The target is a DUF968 domain-containing protein from Gammaproteobacteria.

Target sequence: MIPKSKAWRSERYLAWVRSLPCCMTGEEGCEAHHVIGLGWGLSGWGLKAPDSFVMPLTPWAHRMVHQRAEWQPWQVEWLQQTIRAGLTEFANDPDIREQLTHALAFIAAREGATA

Starting nanobody, numbered sequentially along the chain: QVQLQESGGGLVQAGGSLRLSCAASRSIPNIRPSNWYRQPPGMQRELVATINSSGGAAYADSVKGRFTISRDRARNTVYLQMNSLKPEDTGVYYCNAVQDLNGLMNFRRYWGQGTQVTVSS

Computed backbone of the complex, before any changes:
């Protein structure tokens, strides 16, 4: 399920994600990395995933995910962890909560199809 | 309380090899990565290698092709095989394990006390 309108963007959410520890190494100093390479139709061909589909990675870890395909499947678990933490952090922000809920349901549908 | 203990360091001539071990005193649940860092004399500690729960590994450019991180789950031990050692590999090597306490990015980090590696020219 890909949004038909302009992809959701929230600097408030991205700033919070950058404050989280790296999903790969546990280090501080993260970027908000948008999901790539999972065949979900959210990225590639000039398309960037909505801001609800980000995870915290240091620049070092971000480079590894882009360069090493074996790391890309780990993005699924990393997204789920990040979104669940975000639903707790932004429980009182209806816009962010709605988008994170949608993203988590989207991921669950994809993982259920591959289980 | 869980403790990590490094071993296998020592003095070696350039071109030589060492194998470092990092043993946990007991199994740590929900470890996401385990890491090796090193601290060269007078410099900041740097990430050398990381290994995830399925065995996927990544390395700093300075050691890629020479170092290999691995894990033995039965022994609660993570290894760093270091080949073709250079004097610039000299430093204190630390292992690190990162536990996700609640699945909400609440990480607990465990560190060893370090093991000295000295590579003479």
């Amino acid at each position: 399920m890909i949004p038909k309108s302009k992809a959701w963007r929230s600097e408030r959410y991205l700033a919070w994600v950058r404050s989280l520890p790296c999903c790969m190494t546990g280090e501080e100093g993260c970027e908000a990395h948008h999901v790539i390479g999972l065949g979900w139709g959210l990225s590639g061909w000039g398309l960037k995933a909505p801001d609800s589909f980000v995870m915290p990675l240091t620049p070092w870890a971000h480079r590894m995910v882009h360069q090493r395909a074996e790391w890309q499947p780990w993005q699924v678990e990393w997204l789920q962890q990040t979104i669940r933490a975000g639903l707790t952090e932004f429980a009182n922000d209806p816009d962010i909560r709605e988008q994170l809920t949608h993203a988590l349901a989207f991921i669950a549908a994809r993982e259920g199809a591959t289980a | 309380q869980v403790q990590l203990q490094e071993s296998g360091g020592g003095l070696v001539q350039a071109g030589g090899s060492l194998r470092l071990s990092c043993a946990a005193s007991r199994s740590i649940p929900n470890i996401r990565p385990s890491n090796w860092y090193r601290q060269p004399p007078g410099m900041q500690r740097e990430l050398v290698a990381t290994i995830n729960s399925s065995g996927g590994a990544a390395y700093a450019d300075s050691v890629k092709g020479r170092f290999t991180i691995s894990r033995d789950r039965a022994r609660n031990t993570v290894y760093l095989q270091m080949n073709s050692l250079k004097p610039e590999d000299t430093g204190v090597y630390y292992c690190n394990a990162v536990q996700d306490l609640n699945g909400l990015m609440n990480f607990r980090r465990y560190w060893g006390q370090g093991t000295q590696v000295t590579v003479s020219s």

All structures and binding outcomes here are computed predictions, and none has been tested by experiment.

## Step 1: Arg32 and Phe107

Changing the binder's arginine 32 to glutamine and phenylalanine 107 to serine leaves it a much weaker binder in the prediction. In CDR1, position 32 trades a salt bridge with the target's Glu77 for a hydrogen bond to Gln81. In CDR3, the phenylalanine ring rests against Pro21 and Gly26 of a target loop, whereas serine only grazes Pro21. Losing that nonpolar cover is a plausible cost, though the substitutions are not tested separately. The starting design remains the current lead.

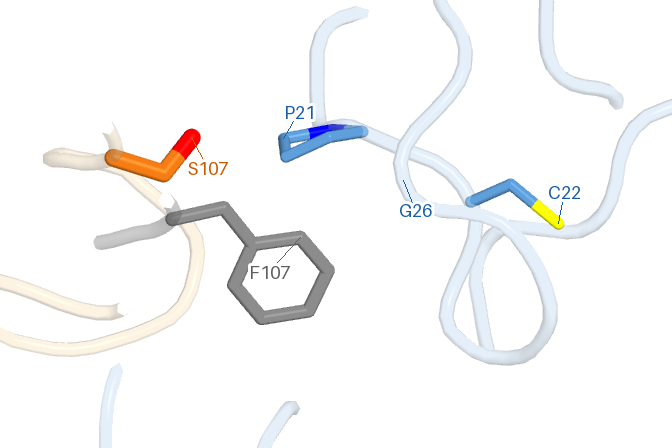
Phenylalanine 107 to serine near the target's Pro21, Cys22 and Gly26, with the old side chain gray, the new one orange and target residues blue. Throughout, dashed lines are the polar contacts of just the one model drawn; a bond that most other predictions lack is treated as absent in the text.

## Step 2: Ser54

For serine 54 to proline, in CDR2, the predicted verdict is neutral. Both residues lie against the target's Trp74, so this contact apparently has no need of the serine hydroxyl. The lead stays as it is.

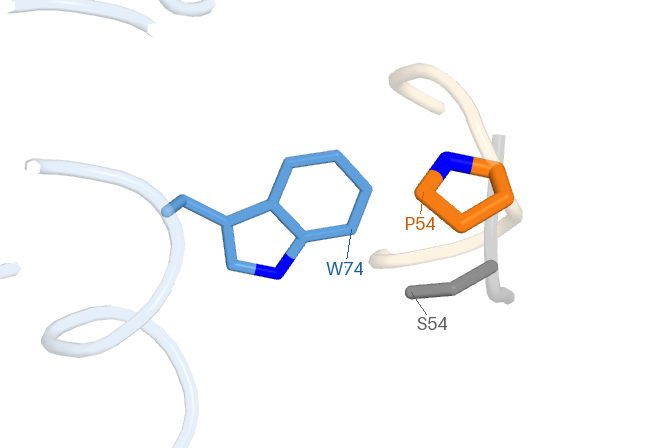
Serine 54 to proline beside the target's Trp74.

## Step 3: Arg32 and Thr50

With arginine 32 to asparagine and threonine 50 to phenylalanine, the model binds the target less tightly. Asparagine is left with only a faint contact to the target's Glu77. In CDR2, Thr50 nestles against the target's Met24, Thr25 and Trp60, while phenylalanine keeps Met24 and exchanges the others for Trp71 and Trp74. The binder's Leu47 also loses Thr25, and its Pro33 loses Met24. The ring may be too bulky for this spot, but either substitution could contribute. Neither is kept.

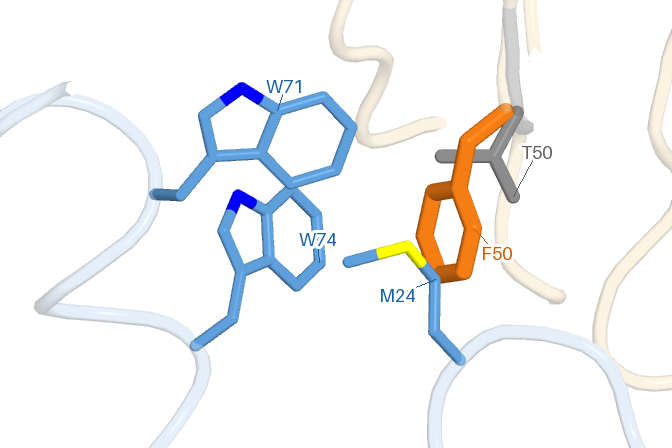
Threonine 50 to phenylalanine near the target's Met24, Trp71 and Trp74, with the old binder overlaid on the new pose.

## Step 4: Arg32

Arginine 32 to glutamate is predicted to be affinity-neutral. It replaces the salt bridge to the target's Glu77 with two negative charges close together, which would ordinarily be unfavorable. The bridge therefore seems to contribute little, perhaps because water screens the charges. That shifts suspicion in steps 1 and 3 toward positions 107 and 50. The lead keeps arginine.

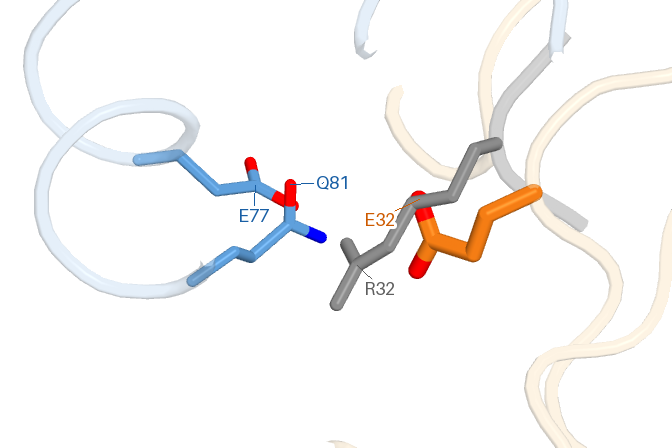
Arginine 32 to glutamate near the target's Glu77 and Gln81.

## Step 5: Thr50 and Asn96

After threonine 50 to serine and asparagine 96 to proline, predicted binding deteriorates sharply. Serine lacks threonine's methyl group, and its contact with the target's Met24, Thr25 and Trp60 dwindles to a brush with Met24. At the base of CDR3, Asn96 only skims the target's Thr25, and proline makes no stable contact. Proline also removes a backbone hydrogen-bond donor and could distort the nanobody, so lost packing is only one possible cause. The pair is discarded.

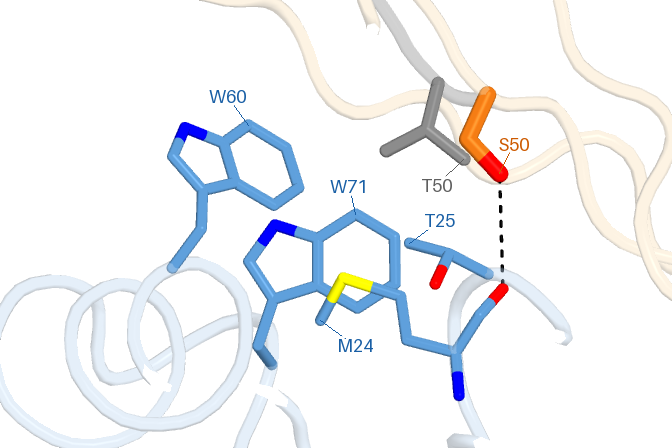
Threonine 50 to serine with the target's Met24, Thr25, Trp60 and Trp71.

## Step 6: Ser54

Serine 54 to threonine seems to leave modelled complex formation unaffected. Like serine and proline, threonine sits against the target's Trp74, suggesting that various small residues will do here. A new hydrogen bond from the binder's Arg32 to the target's Gln81 brings no evident gain, and the lead is unchanged.

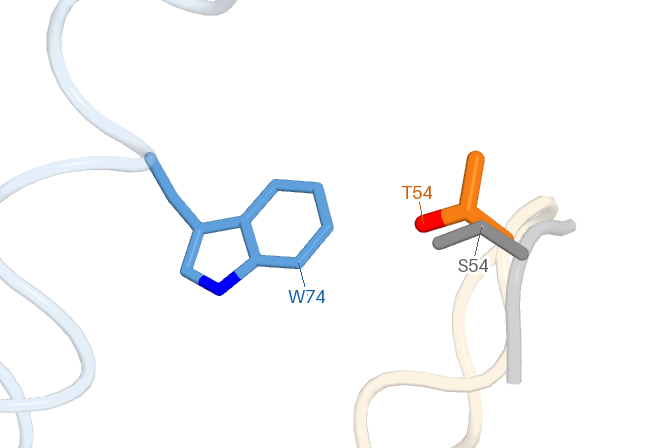
Serine 54 to threonine beside the target's Trp74, with the old binder overlaid on the new pose.

## Step 7: Ala58 and Val98

Alanine 58 to glutamine, together with valine 98 to serine, gives a far weaker predicted binder. In CDR2, Ala58 tucks against the target's helical residues Trp60, Met64 and Trp71. The longer, polar glutamine gives up Trp60 and Met64, lying along Glu70, Trp71 and Trp74 and hydrogen-bonding to the Glu70 backbone. In CDR3, valine's close contact with the target's Gly26 fades to serine's light touch on Thr25 and Gly26. A new hydrogen bond apparently cannot make up for the lost nonpolar fits, and both substitutions are dropped.

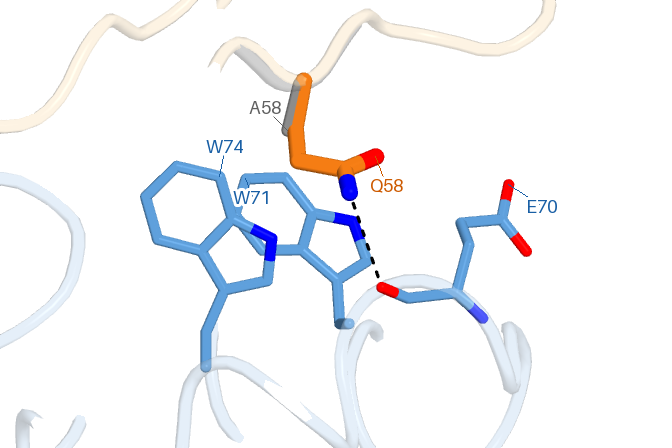
Alanine 58 to glutamine near the target's Glu70, Trp71 and Trp74, with the old binder overlaid on the new pose.

## Step 8: Arg32 and Gly56

For arginine 32 to tyrosine with glycine 56 to alanine, the predicted verdict is favorable. In place of the salt bridge to the target's Glu77, tyrosine lies against Cys23 and Gln81 and hydrogen-bonds to the Cys23 backbone, Trp78 and Gln81. A ring tipped with a hydroxyl can supply both packing and polar bonds where this target loop meets a helix. In CDR2, Gly56 hardly reaches the target's Trp71, whereas alanine's methyl meets both Trp71 and Trp74. Either substitution may account for the gain, and both enter the new lead.

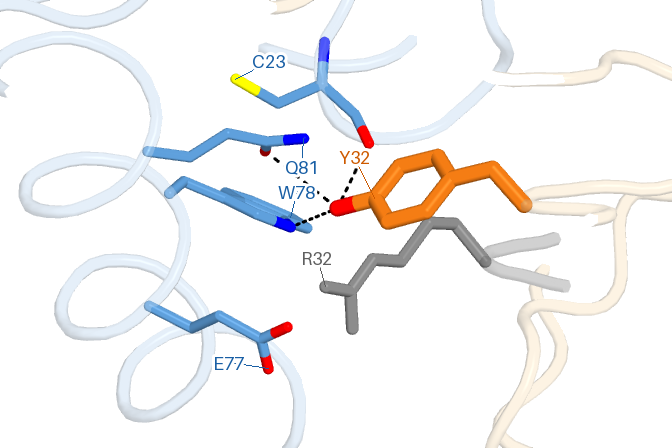
Arginine 32 to tyrosine among the target's Cys23, Glu77, Trp78 and Gln81.

## Step 9: Asn52 and Met105

With asparagine 52 to leucine and methionine 105 to tryptophan, the binder is predicted to hold the target much less tightly. In CDR2, leucine adds the target's Met24 and Trp71 to asparagine's contact with Trp74. In CDR3, Met105 touches the target's Pro21, Pro56, Gln81 and Thr82, while tryptophan loses Thr82 and spreads to Leu20, Cys23 and Ala85.

Other contacts disappear, including the binder's Leu104 with the target's Thr88 and the salt bridge from its Arg109 to Glu28. The rigid indole may displace CDR3, although leucine could share the blame. The step 8 design remains the lead.

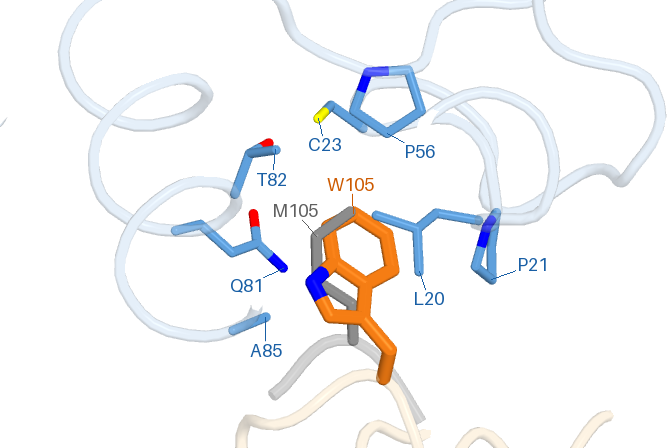
Methionine 105 to tryptophan among the target's Leu20, Pro21, Cys23, Pro56, Gln81, Thr82 and Ala85.

## Step 10: Ser53

Serine 53 to glycine is an affinity-neutral change in the model. Neither residue at this CDR2 position makes lasting contact with the target, so there is probably little to lose by removing the side chain. Serine stays.

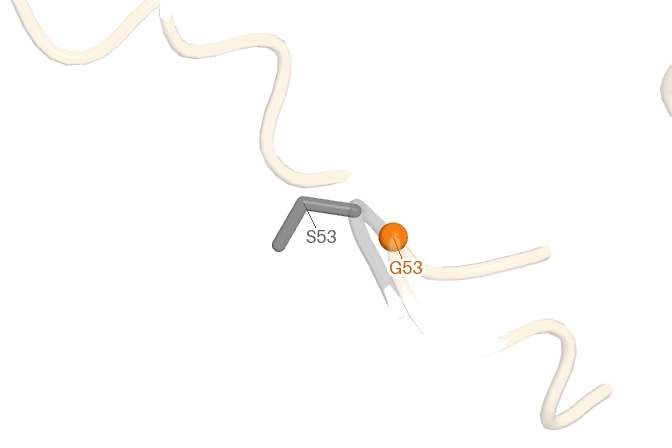
Serine 53 to glycine, with no target residue close enough to be drawn.

## Step 11: Pro33

With proline 33 to alanine, predicted binding improves over the current lead. In CDR1, proline touches the target's Met24 and Thr25, while alanine keeps only Thr25, so the contacts do not explain the gain. Releasing proline's backbone constraint might let the loop settle better around neighboring Tyr32. Ala33 is carried forward.

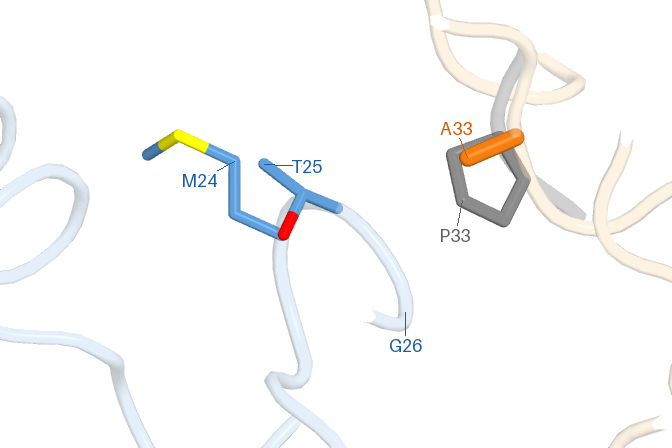
Proline 33 to alanine beside the target's Met24, Thr25 and Gly26.

## Step 12: Ala33 and Ala56

Alanine 33 to valine plus alanine 56 to leucine appears to make no difference to computed complex formation. Valine keeps the contact with the target's Thr25, and leucine holds on to Trp71 while trading Trp74 for Glu70. The extra bulk seems to rearrange the packing without improving it, so the lead retains both alanines.

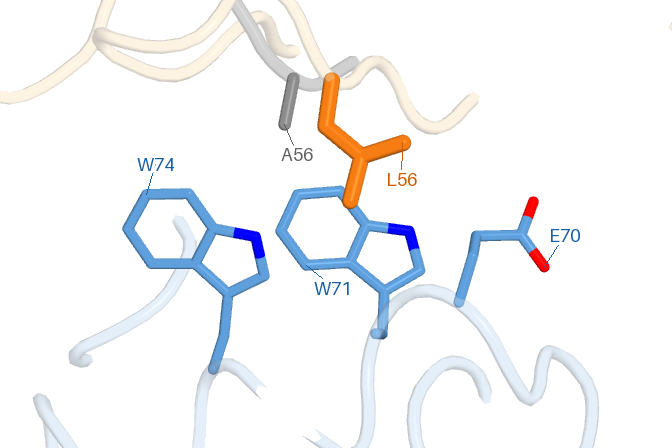
Alanine 56 to leucine near the target's Glu70, Trp71 and Trp74.

## Step 13: Tyr59

Tyrosine 59 to lysine leaves the design an equally good predicted binder. Both residues at this CDR2 position only skirt the target's Trp60 and Met64, which may be why swapping a ring for a charged chain matters so little. Tyrosine stays.

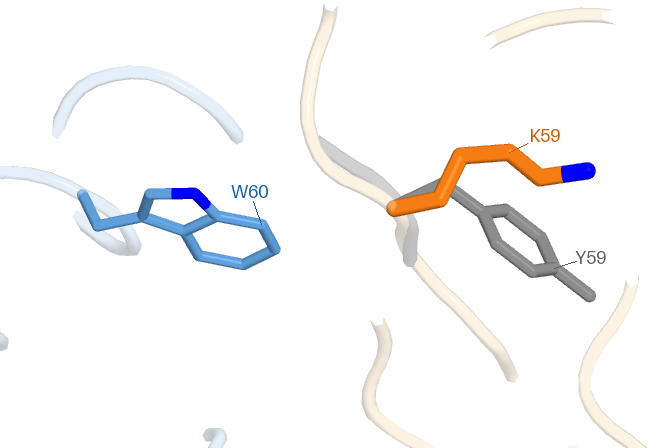
Tyrosine 59 to lysine near the target's Trp60.

## Step 14: Asn52

For asparagine 52 to methionine, the computed verdict is neutral. Methionine reaches beyond the target's Trp74 to Met24, Trp71 and Trp78, while the binder's Leu104 loses Arg84. Touching more residues does not guarantee a gain, and the lead is unchanged. Tolerance of a nonpolar chain here also points toward Trp105 as the problem in step 9, though branched leucine may behave differently.

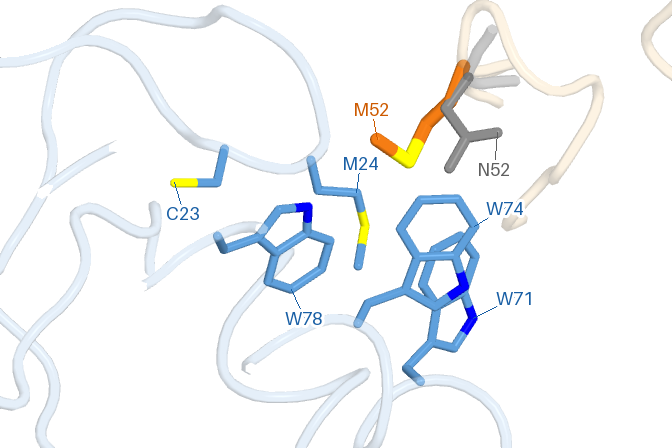
Asparagine 52 to methionine among the target's Cys23, Met24, Trp71, Trp74 and Trp78.

## Step 15: Tyr59

With tyrosine 59 to histidine, the binder is expected to bind just as tightly. Histidine keeps the glancing contacts with the target's Trp60 and Met64 and adds one with Arg68. The binder's framework Asp61 gains a salt bridge to Arg68, while its Met105 loses Pro56. These shifts bring no net benefit, and histidine is not adopted.

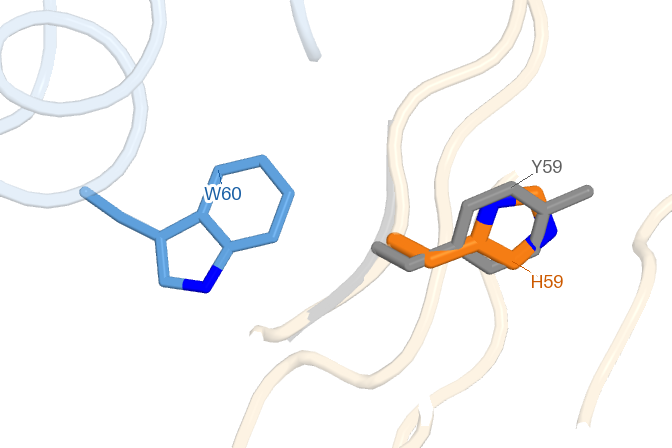
Tyrosine 59 to histidine near the target's Trp60.

## Step 16: Tyr59 and Arg109

Tyrosine 59 to methionine with arginine 109 to lysine is predicted to be affinity-neutral. Met59 hydrogen-bonds through its backbone to the target's Arg68, and the binder's Asp61 again pairs with that arginine. In CDR3, lysine preserves both the hydrogen bond to the target's Gly26 backbone and the salt bridge to Glu28, so either positive side chain seems to serve. The lead stands.

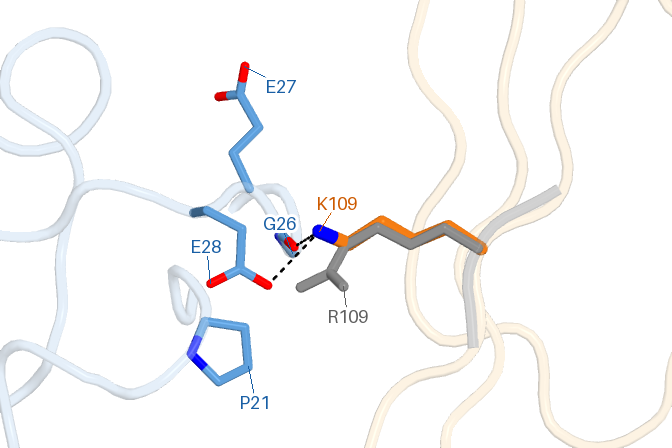
Arginine 109 to lysine with the target's Pro21, Gly26, Glu27 and Glu28.

## Step 17: Tyr59 and Met105

After tyrosine 59 to isoleucine and methionine 105 to valine, predicted binding holds steady. Isoleucine is as peripheral as tyrosine, and the binder's Asp61 again bridges to the target's Arg68. Valine gives up methionine's contacts with the target's Pro21, Pro56 and Gln81 and merely grazes Ala85. The binder's Leu104, however, moves from Arg84 and Ala85 to Cys23 and Gln81, which may compensate. Neither substitution is kept.

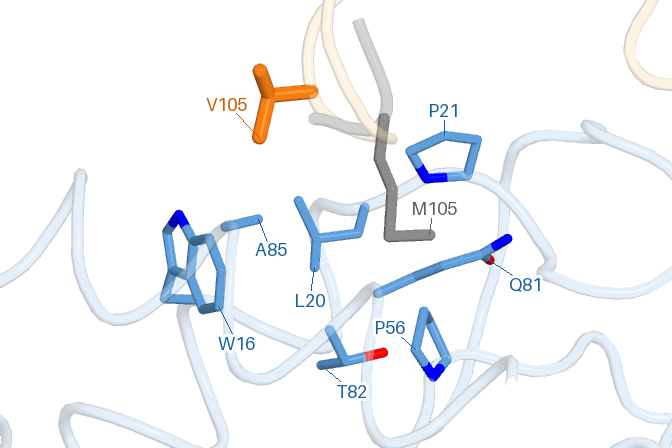
Methionine 105 to valine with the target's Trp16, Leu20, Pro21, Pro56, Gln81, Thr82 and Ala85.

## What the predictions favor

The best design comes from step 11 and carries arginine 32 to tyrosine, proline 33 to alanine and glycine 56 to alanine. It has a confidently modelled interface and is predicted to bind far better than the start.

Final sequence: QVQLQESGGGLVQAGGSLRLSCAASRSIPNIYASNWYRQPPGMQRELVATINSSGAAAYADSVKGRFTISRDRARNTVYLQMNSLKPEDTGVYYCNAVQDLNGLMNFRRYWGQGTQVTVSS

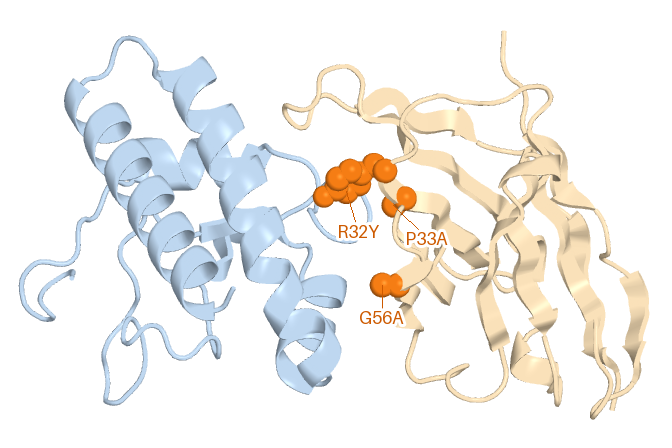
The final complex, with the target pale blue, the binder pale orange and the side chains that differ from the start as orange spheres.

Along the target's loop from Pro21 to Glu28, the predictions favor close packing supported by hydrogen bonds. The binder's Tyr32 links Cys23 to Gln81, alanine is preferred to proline at 33, and Val98 and Phe107 provide nonpolar cover over Gly26. Arginine or lysine at 109 pairs with Glu28. The binder's Asn35 and Tyr37 hydrogen-bond to Thr25 and Glu27, though neither was varied.

Against the target's Trp60, Trp71 and Trp74, compact side chains suit the models: Thr50, Ala56 and Ala58. The binder's Leu104 and Met105 cover the helix around Gln81 and Ala85, with valine also tolerated at 105. Positions 53, 54 and 59 accept every replacement tried, and salt bridges to the target's Glu77 or Arg68 appear to add little.

The predictions argue against serine at 50, 98 or 107, phenylalanine at 50, glutamine at 58, proline at 96, and tryptophan at 105 alongside leucine at 52. All were tried in pairs, so individual blame is uncertain, but together they suggest preserving snug nonpolar fits and avoiding bulk that displaces them.